Designing a nanobody against a Neglectibacter Hpt domain

The target is an Hpt domain-containing protein from Neglectibacter.

Target sequence: MDLKSCYTAFGGDYEEVLGRLYSEKLVKKFLLKFLEDKSFEAMVQAWKEGNGEEAFRMAHTLKGVCQNLGIARLGASGAKLSDLFRGGTIPPESGAVIAAAEEEYAQTRQAIETYRAETENL

Starting nanobody, numbered sequentially along the chain: QVQLQESGGGLVQAGGSLRLSCTASGRTSGISFSGWFRQAPGKDREFVAAILYVLGWTDNAGSVKGRFTISRDNAKNTVYLQMNSLKPEDTAVYYCAAFKGPVDYDDPGEQYWGQGTQVTVSS

Modelled complex:
């Protein structure tokens, strides 16, 4: 799996991010750091605890990370969740949006992990 | 619409240190990635260091790893390059760059470059 195919697998925009991050080498390095990011898990935990202010902060961070890295599909869900949680609210529909985002997050991590495993072993 | 101004360059002895600054002005919202690049006479411009703003993630070129550190002060719209253990081969014009996401669909996002600051390391 090359880097472009990794982006296709998680619904990202490879050409856009390549144009912003100067080189494929930098895109790769920062994409791999996404596996260390805890924004999604922190957002879900805050949502479970009813902490709308923290859920907003983490959704907003997730949106920003995804926008910077060209993770378009998950980033769109992060933006939607950021809007839903704005002002510290937790609307009833947020659970369905989180469930969809959980699937997108798992797909994103799986693609990046597969890419890392294939690149680091070669 | 974005202006970048480098400062802090100059002449320094080998083994010395310099700190470069890059201050952004104008319409700076949306900048999420900045870097330092350098160009020695007769050579292509090369990557030195980069910072992704969201969580302060950084990367350095292998030739400067452990010697140069990029950092950012959000309140001042300023990115720094701390250069330690300088060597004559670090002599170059150093350029700051800042990057926004795409603002139109014809090209990748917007790139802004400073005018450059000269760093000269004598033996």
């Amino acid at each position: 799996m090359d880097l472009k195919s990794c982006y296709t697998a998680f619904g990202g925009d490879y050409e856009e991010v390549l144009g912003r991050l100067y080189s494929e080498k930098l895109v790769k390095k920062f994409l791999l750091k996404f596996l260390e990011d805890k924004s999604f898990e922190a957002m879900v935990q805050a949502w479970k605890e009813g902490n709308g202010e923290e859920a907003f902060r983490m959704a907003h961070t997730l949106k920003g990370v995804c926008q910077n890295l060209g993770i378009a599909r998950l980033g769109a869900s992060g933006a939607k969740l950021s809007d839903l949680f704005r002002g510290g609210t937790i609307p009833p529909e947020s659970g369905a949006v989180i469930a969809a985002a959980e699937e997108e997050y798992a797909q994103t991590r799986q693609a990046i992990e597969t890419y890392r495993a294939e690149t680091e072993n070669l | 619409q974005v202006q970048l101004q480098e400062s802090g360059g100059g002449l320094v002895q080998a083994g010395g240190s310099l700190r470069l600054s890059c201050t952004a002005s104008g319409r700076t919202s949306g900048i999420s990635f900045s870097g330092w690049f350098r160009q020695a006479p007769g050579k292509d411009r090369e990557f030195v260091a980069a910072i992704l703003y969201v969580l302060g993630w950084t990367d350095n070129a292998g030739s400067v790893k452990g010697r140069f550190t990029i950092s950012r002060d959000n309140a001042k719209n300023t990115v720094y390059l701390q250069m330690n253990s300088l060597k004559p081969e670090d002599t170059a014009v150093y350029y700051c760059a800042a990057f926004k996401g795409p603002v139109d669909y014809d090209d990748p996002g917007e790139q802004y470059w400073g005018q450059g600051t000269q760093v000269t390391v004598s033996s």

All structures and binding outcomes here are computed predictions, not measurements.

Step 1. The first replacement is S32→T in the binder's CDR1, where serine hydrogen-bonds to the target's N68. The variant is predicted to bind about as tightly as the start, which remains the running best. Threonine keeps the bond and adds packing against N68, and the binder's F99 meets the target's R20, to no evident benefit.

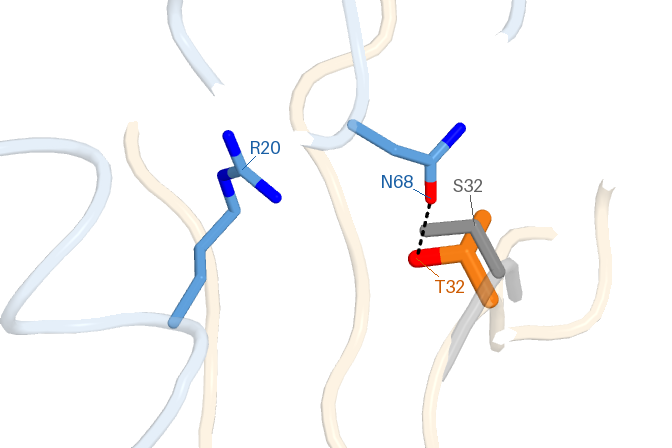
S32→T near target R20 and N68, with the old side chain gray, the new one orange and target residues blue. The close-ups each come from a single predicted structure, whose polar contacts are dashed; the text follows the consensus of the predictions, so the two can differ.

Step 2. S32→G/V54→L changes the same serine along with a CDR2 valine that rests on target V65. From what the model says, the pair likely has little effect on binding, and it is set aside. Glycine only grazes N68, leucine lies against target T61 and G64, and F99 again meets R20. New packing may offset the lost hydrogen bond.

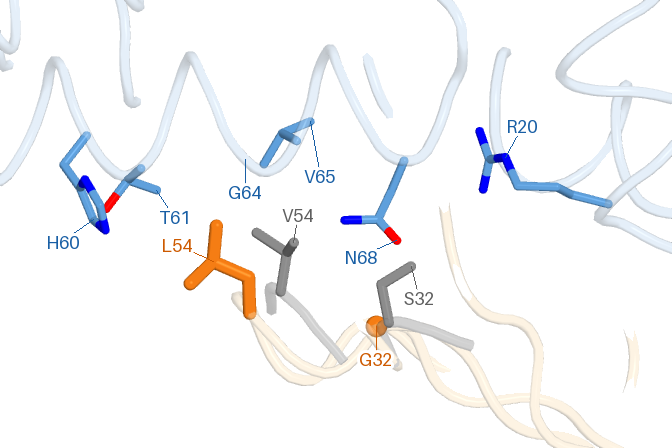
S32→G/V54→L with target R20, T61, G64, V65 and N68.

Step 3. L55→K replaces a CDR2 leucine that also sits against target V65. The modelled complex seems more tightly bound, making this the running best. Lysine keeps the V65 contact and forms a salt bridge with target D37. Its hydrocarbon stem and charged tip probably suit a spot where a greasy surface adjoins an acid.

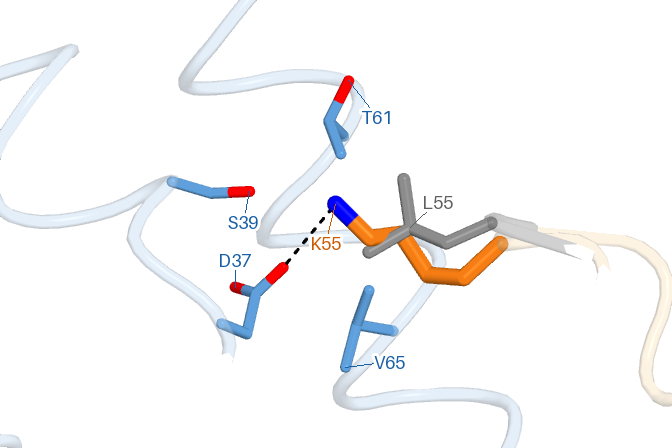
L55→K with target D37, S39, T61 and V65.

Step 4. W57→S/G101→K alters a CDR2 tryptophan lying against target F30 and K33, and a CDR3 glycine that skims target R20. The result is a large loss in predicted affinity, and the pair is dropped. The model cannot place this binder reliably, so its contacts are unknown. Losing the broad aromatic ring is a plausible cause, but this step cannot separate the replacements.

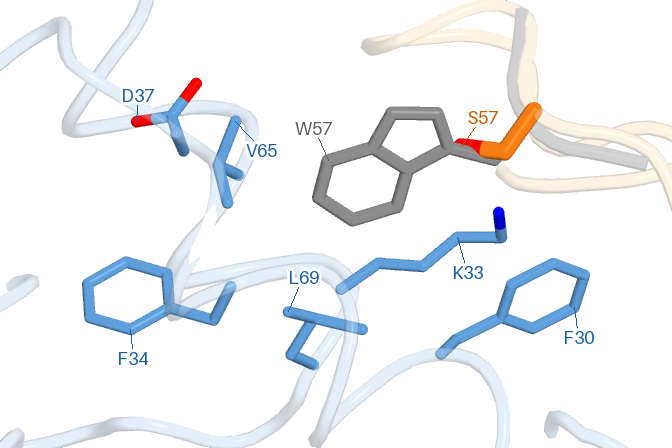
W57→S laid onto the earlier design's pose, with target F30, K33, F34 and D37.

Step 5. P102→V swaps a CDR3 proline that touches target E16. The model expects binding to hold, and proline stays for now. Valine touches the same glutamate, so one small nonpolar side chain appears to stand in for another.

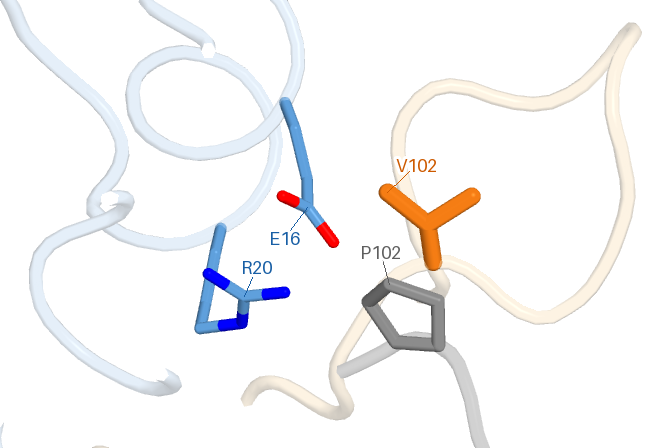
P102→V with target E16 and R20.

Step 6. W57→M/D59→S changes the tryptophan on target F30 and K33, plus a CDR2 aspartate that touches target L26 and forms a salt bridge with K29. Following these replacements, the binder is predicted to bind less tightly, so neither is kept. Methionine contacts target D37 and V65, and serine contacts K29 and F30. Fresh packing elsewhere, on target K29, T61 and Y22, apparently cannot make up for losing both ring and salt bridge.

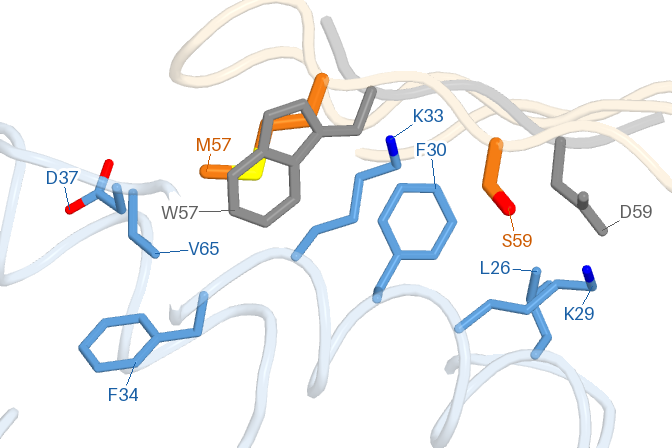
W57→M/D59→S with target L26, K29, F30, K33, D37 and V65.

Step 7. K55→I/T58→F replaces the lysine paired with target D37 and a CDR2 threonine that brushes target F30 and K33. The model suggests this diminishes binding, and the running best stands. No dependable binding arrangement emerges. Isoleucine cannot form the salt bridge and phenylalanine adds bulk, so either could be responsible.

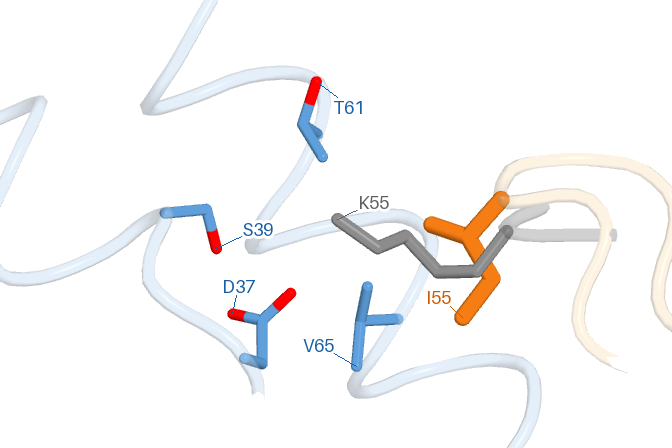
K55→I with target D37, S39, T61 and V65.

Step 8. F99→W enlarges a CDR3 ring that hardly reaches target R20. Predicted affinity stays about level, and phenylalanine is retained. Tryptophan does settle against the arginine, but that extra contact seems to be worth little.

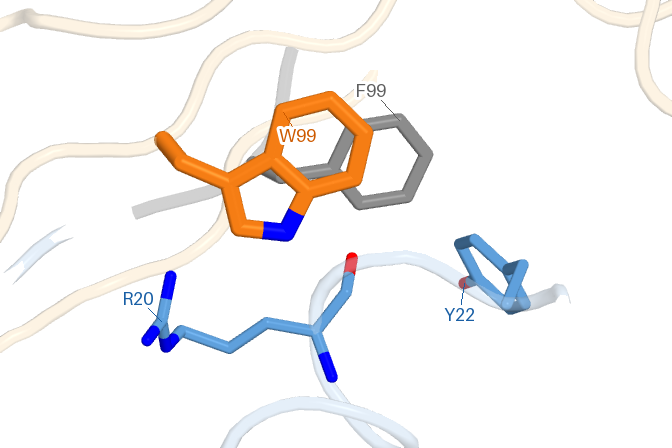
F99→W with target R20 and Y22.

Step 9. G101→K/P102→V revisits the CDR3 glycine near target R20 and the proline on target E16. The model expects binding to rise, and both replacements are carried forward. Lysine hydrogen-bonds to target Q67 while valine stays on E16, and the binder's W57 and W113 gain contacts with target V65 and Y22, respectively. Since P102→V alone is neutral, the lysine's long reach probably supplies the gain, perhaps with help from valine. That also points to W57→S as the likelier problem in step 4.

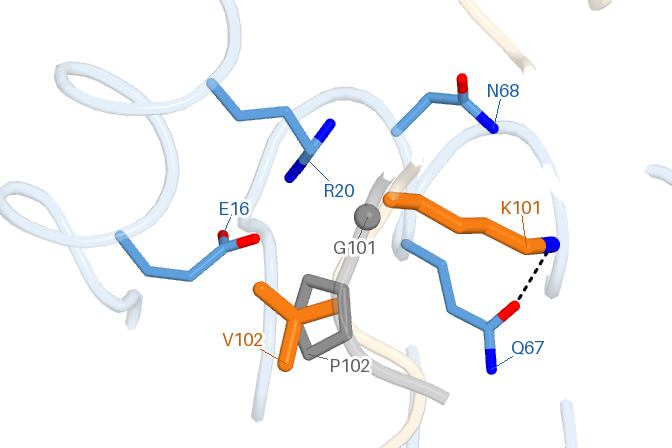
G101→K/P102→V with target E16, R20, Q67 and N68.

Step 10. L52→D puts an acid in place of a CDR2 leucine nestled against target F30 and N68. This binder is predicted to grip more tightly and becomes the running best. Aspartate still touches F30 and now hydrogen-bonds to N68, as does the backbone of binder S32. The binder's F33 and F99 add packing on target N68 and L21, respectively. The asparagine's amide seems to prefer a polar partner here.

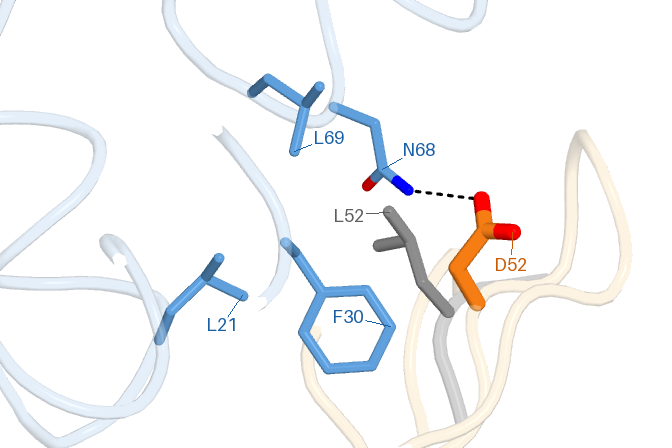
L52→D with target L21, F30, N68 and L69.

Step 11. V54→L, now on its own, lengthens a valine that fits against target G64, V65 and N68. From what the model says, binding likely weakens sharply, so valine stays. Leucine keeps G64 and V65 but loses N68, and the backbone bond from binder S32 to N68 disappears. The larger side chain may disturb this corner. Its tolerance in step 2 could reflect different neighbors, including glycine at 32 and leucine at 52.

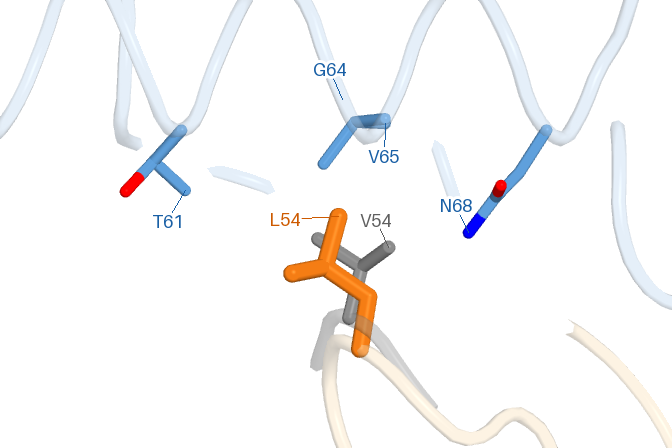
V54→L with target T61, G64, V65 and N68.

Step 12. F33→L removes a CDR1 ring that contacts target L21, F30 and N68. The modelled complex seems far more loosely bound, and the replacement is discarded. The binder's placement is too uncertain to read contacts from. Leucine is also hydrophobic, so the ring's size or flat shape may be what matters.

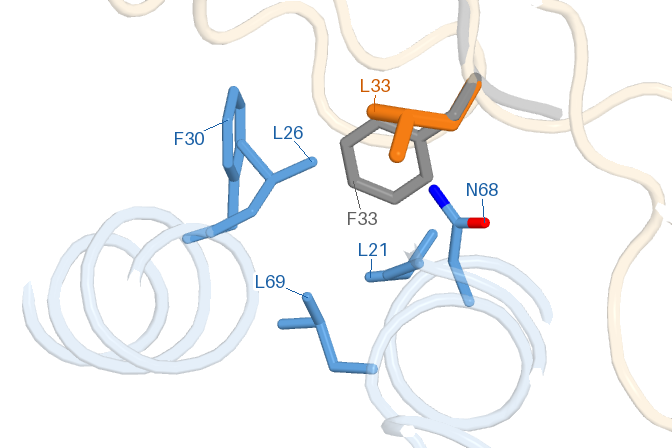
F33→L laid onto the earlier design's pose, with target L21, L26, F30 and N68.

Step 13. F33→H gives that same position, against target L21, F30 and N68, a smaller and more polar ring. This brings a gain in predicted affinity and a new running best. Histidine keeps all three contacts. Binder S32 now hydrogen-bonds to target R20 and rests on N68, and binder A50 meets target L26, although S32 and D52 lose their hydrogen bonds to N68. Taken with step 12, this suggests that a flat ring matters more than greasiness.

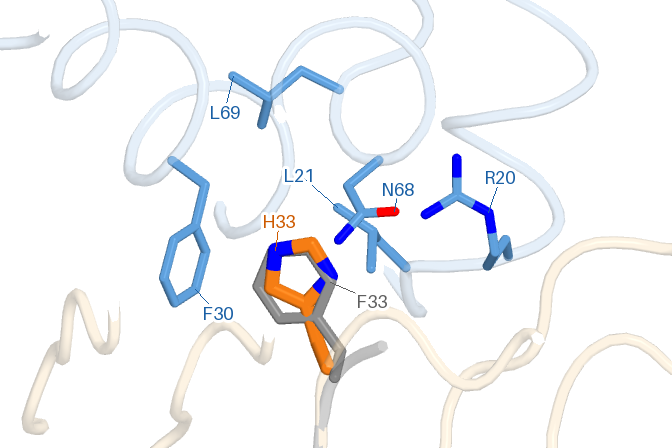
F33→H with target R20, L21, F30 and N68.

Step 14. D52→E/D107→H extends the acid resting on target F30 and replaces a CDR3 aspartate that has no lasting target contact. The model expects binding to rise, and both are kept. Glutamate holds on to F30 and restores the hydrogen bond to target N68, while histidine only grazes target E16. The backbone of binder V102 also bonds to E16, and binder Q111 leans on target R20. Glutamate's extra reach is a plausible explanation, but neither replacement is tested alone.

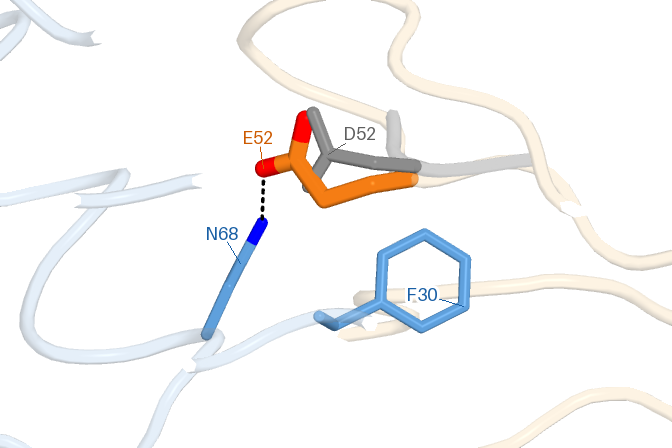
D52→E with target F30 and N68.

Step 15. F99→D replaces the CDR3 ring that by now lies against target R20, L21 and Y22. The binder is predicted to bind far less tightly, so phenylalanine stays. Aspartate forms a salt bridge with R20 but gives up L21 and Y22. Despite some new contacts elsewhere, hydrogen bonds to target K33, E16 and G19 also vanish. A charge pair seems a poor substitute for the broad surface of phenylalanine or tryptophan.

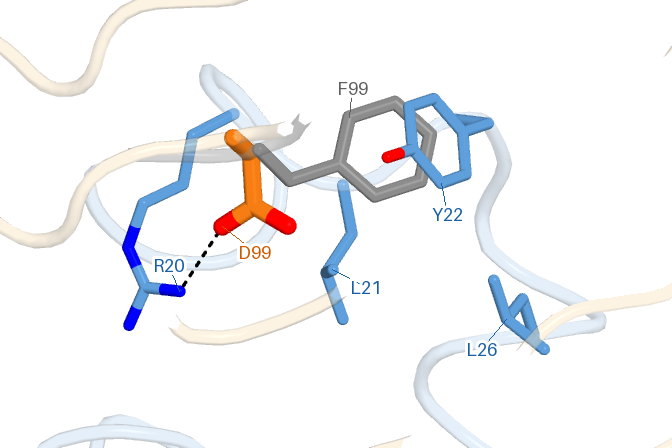
F99→D with target R20, L21, Y22 and L26.

Step 16. Y53→N/K55→Q changes a CDR2 tyrosine that skims target N68 and the lysine on target D37 and V65. The model suggests binding is essentially unchanged, and the running best stands. Asparagine hydrogen-bonds to N68, glutamine hydrogen-bonds to D37 while keeping V65, and binder Q111 loses its packing on R20. A neutral donor may suffice at 55, or the new bond at 53 may mask a cost.

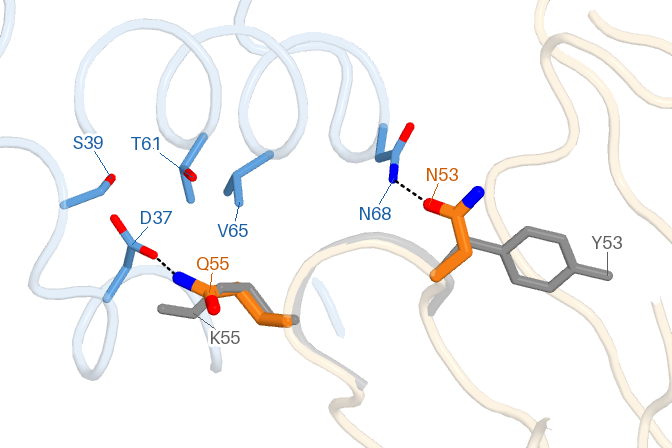
Y53→N/K55→Q with target D37, V65 and N68.

The overall best is the design from step 14, carrying F33→H/L52→E/L55→K/G101→K/P102→V/D107→H. It is predicted to bind far better than the start, with a confidently modelled interface.

Final sequence: QVQLQESGGGLVQAGGSLRLSCTASGRTSGISHSGWFRQAPGKDREFVAAIEYVKGWTDNAGSVKGRFTISRDNAKNTVYLQMNSLKPEDTAVYYCAAFKKVVDYDHPGEQYWGQGTQVTVSS

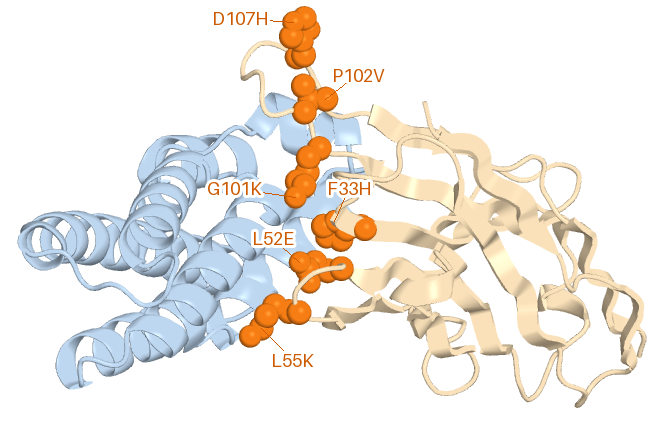
The final complex, with the target pale blue, the binder pale orange and side chains that differ from the start as orange spheres.

Against this target, the predictions favor flat rings at three binder positions: histidine at 33 against target L21, F30 and N68, tryptophan at 57 against F30 and K33, and an aromatic at 99 against R20, L21 and Y22. The binder's framework supports them, with F37 and W113 on target Y22 and F47 on L26.

Around those rings, they favor long polar side chains that both pack and bond: an acid at 52 for target N68, lysine or possibly glutamine at 55 for D37, and lysine at 101, alongside V102, for Q67 and N68. Compact valine suits position 54, against target G64 and V65. The changes to avoid are removing the rings, even in exchange for a salt bridge, and enlarging 54 on its own in this setting.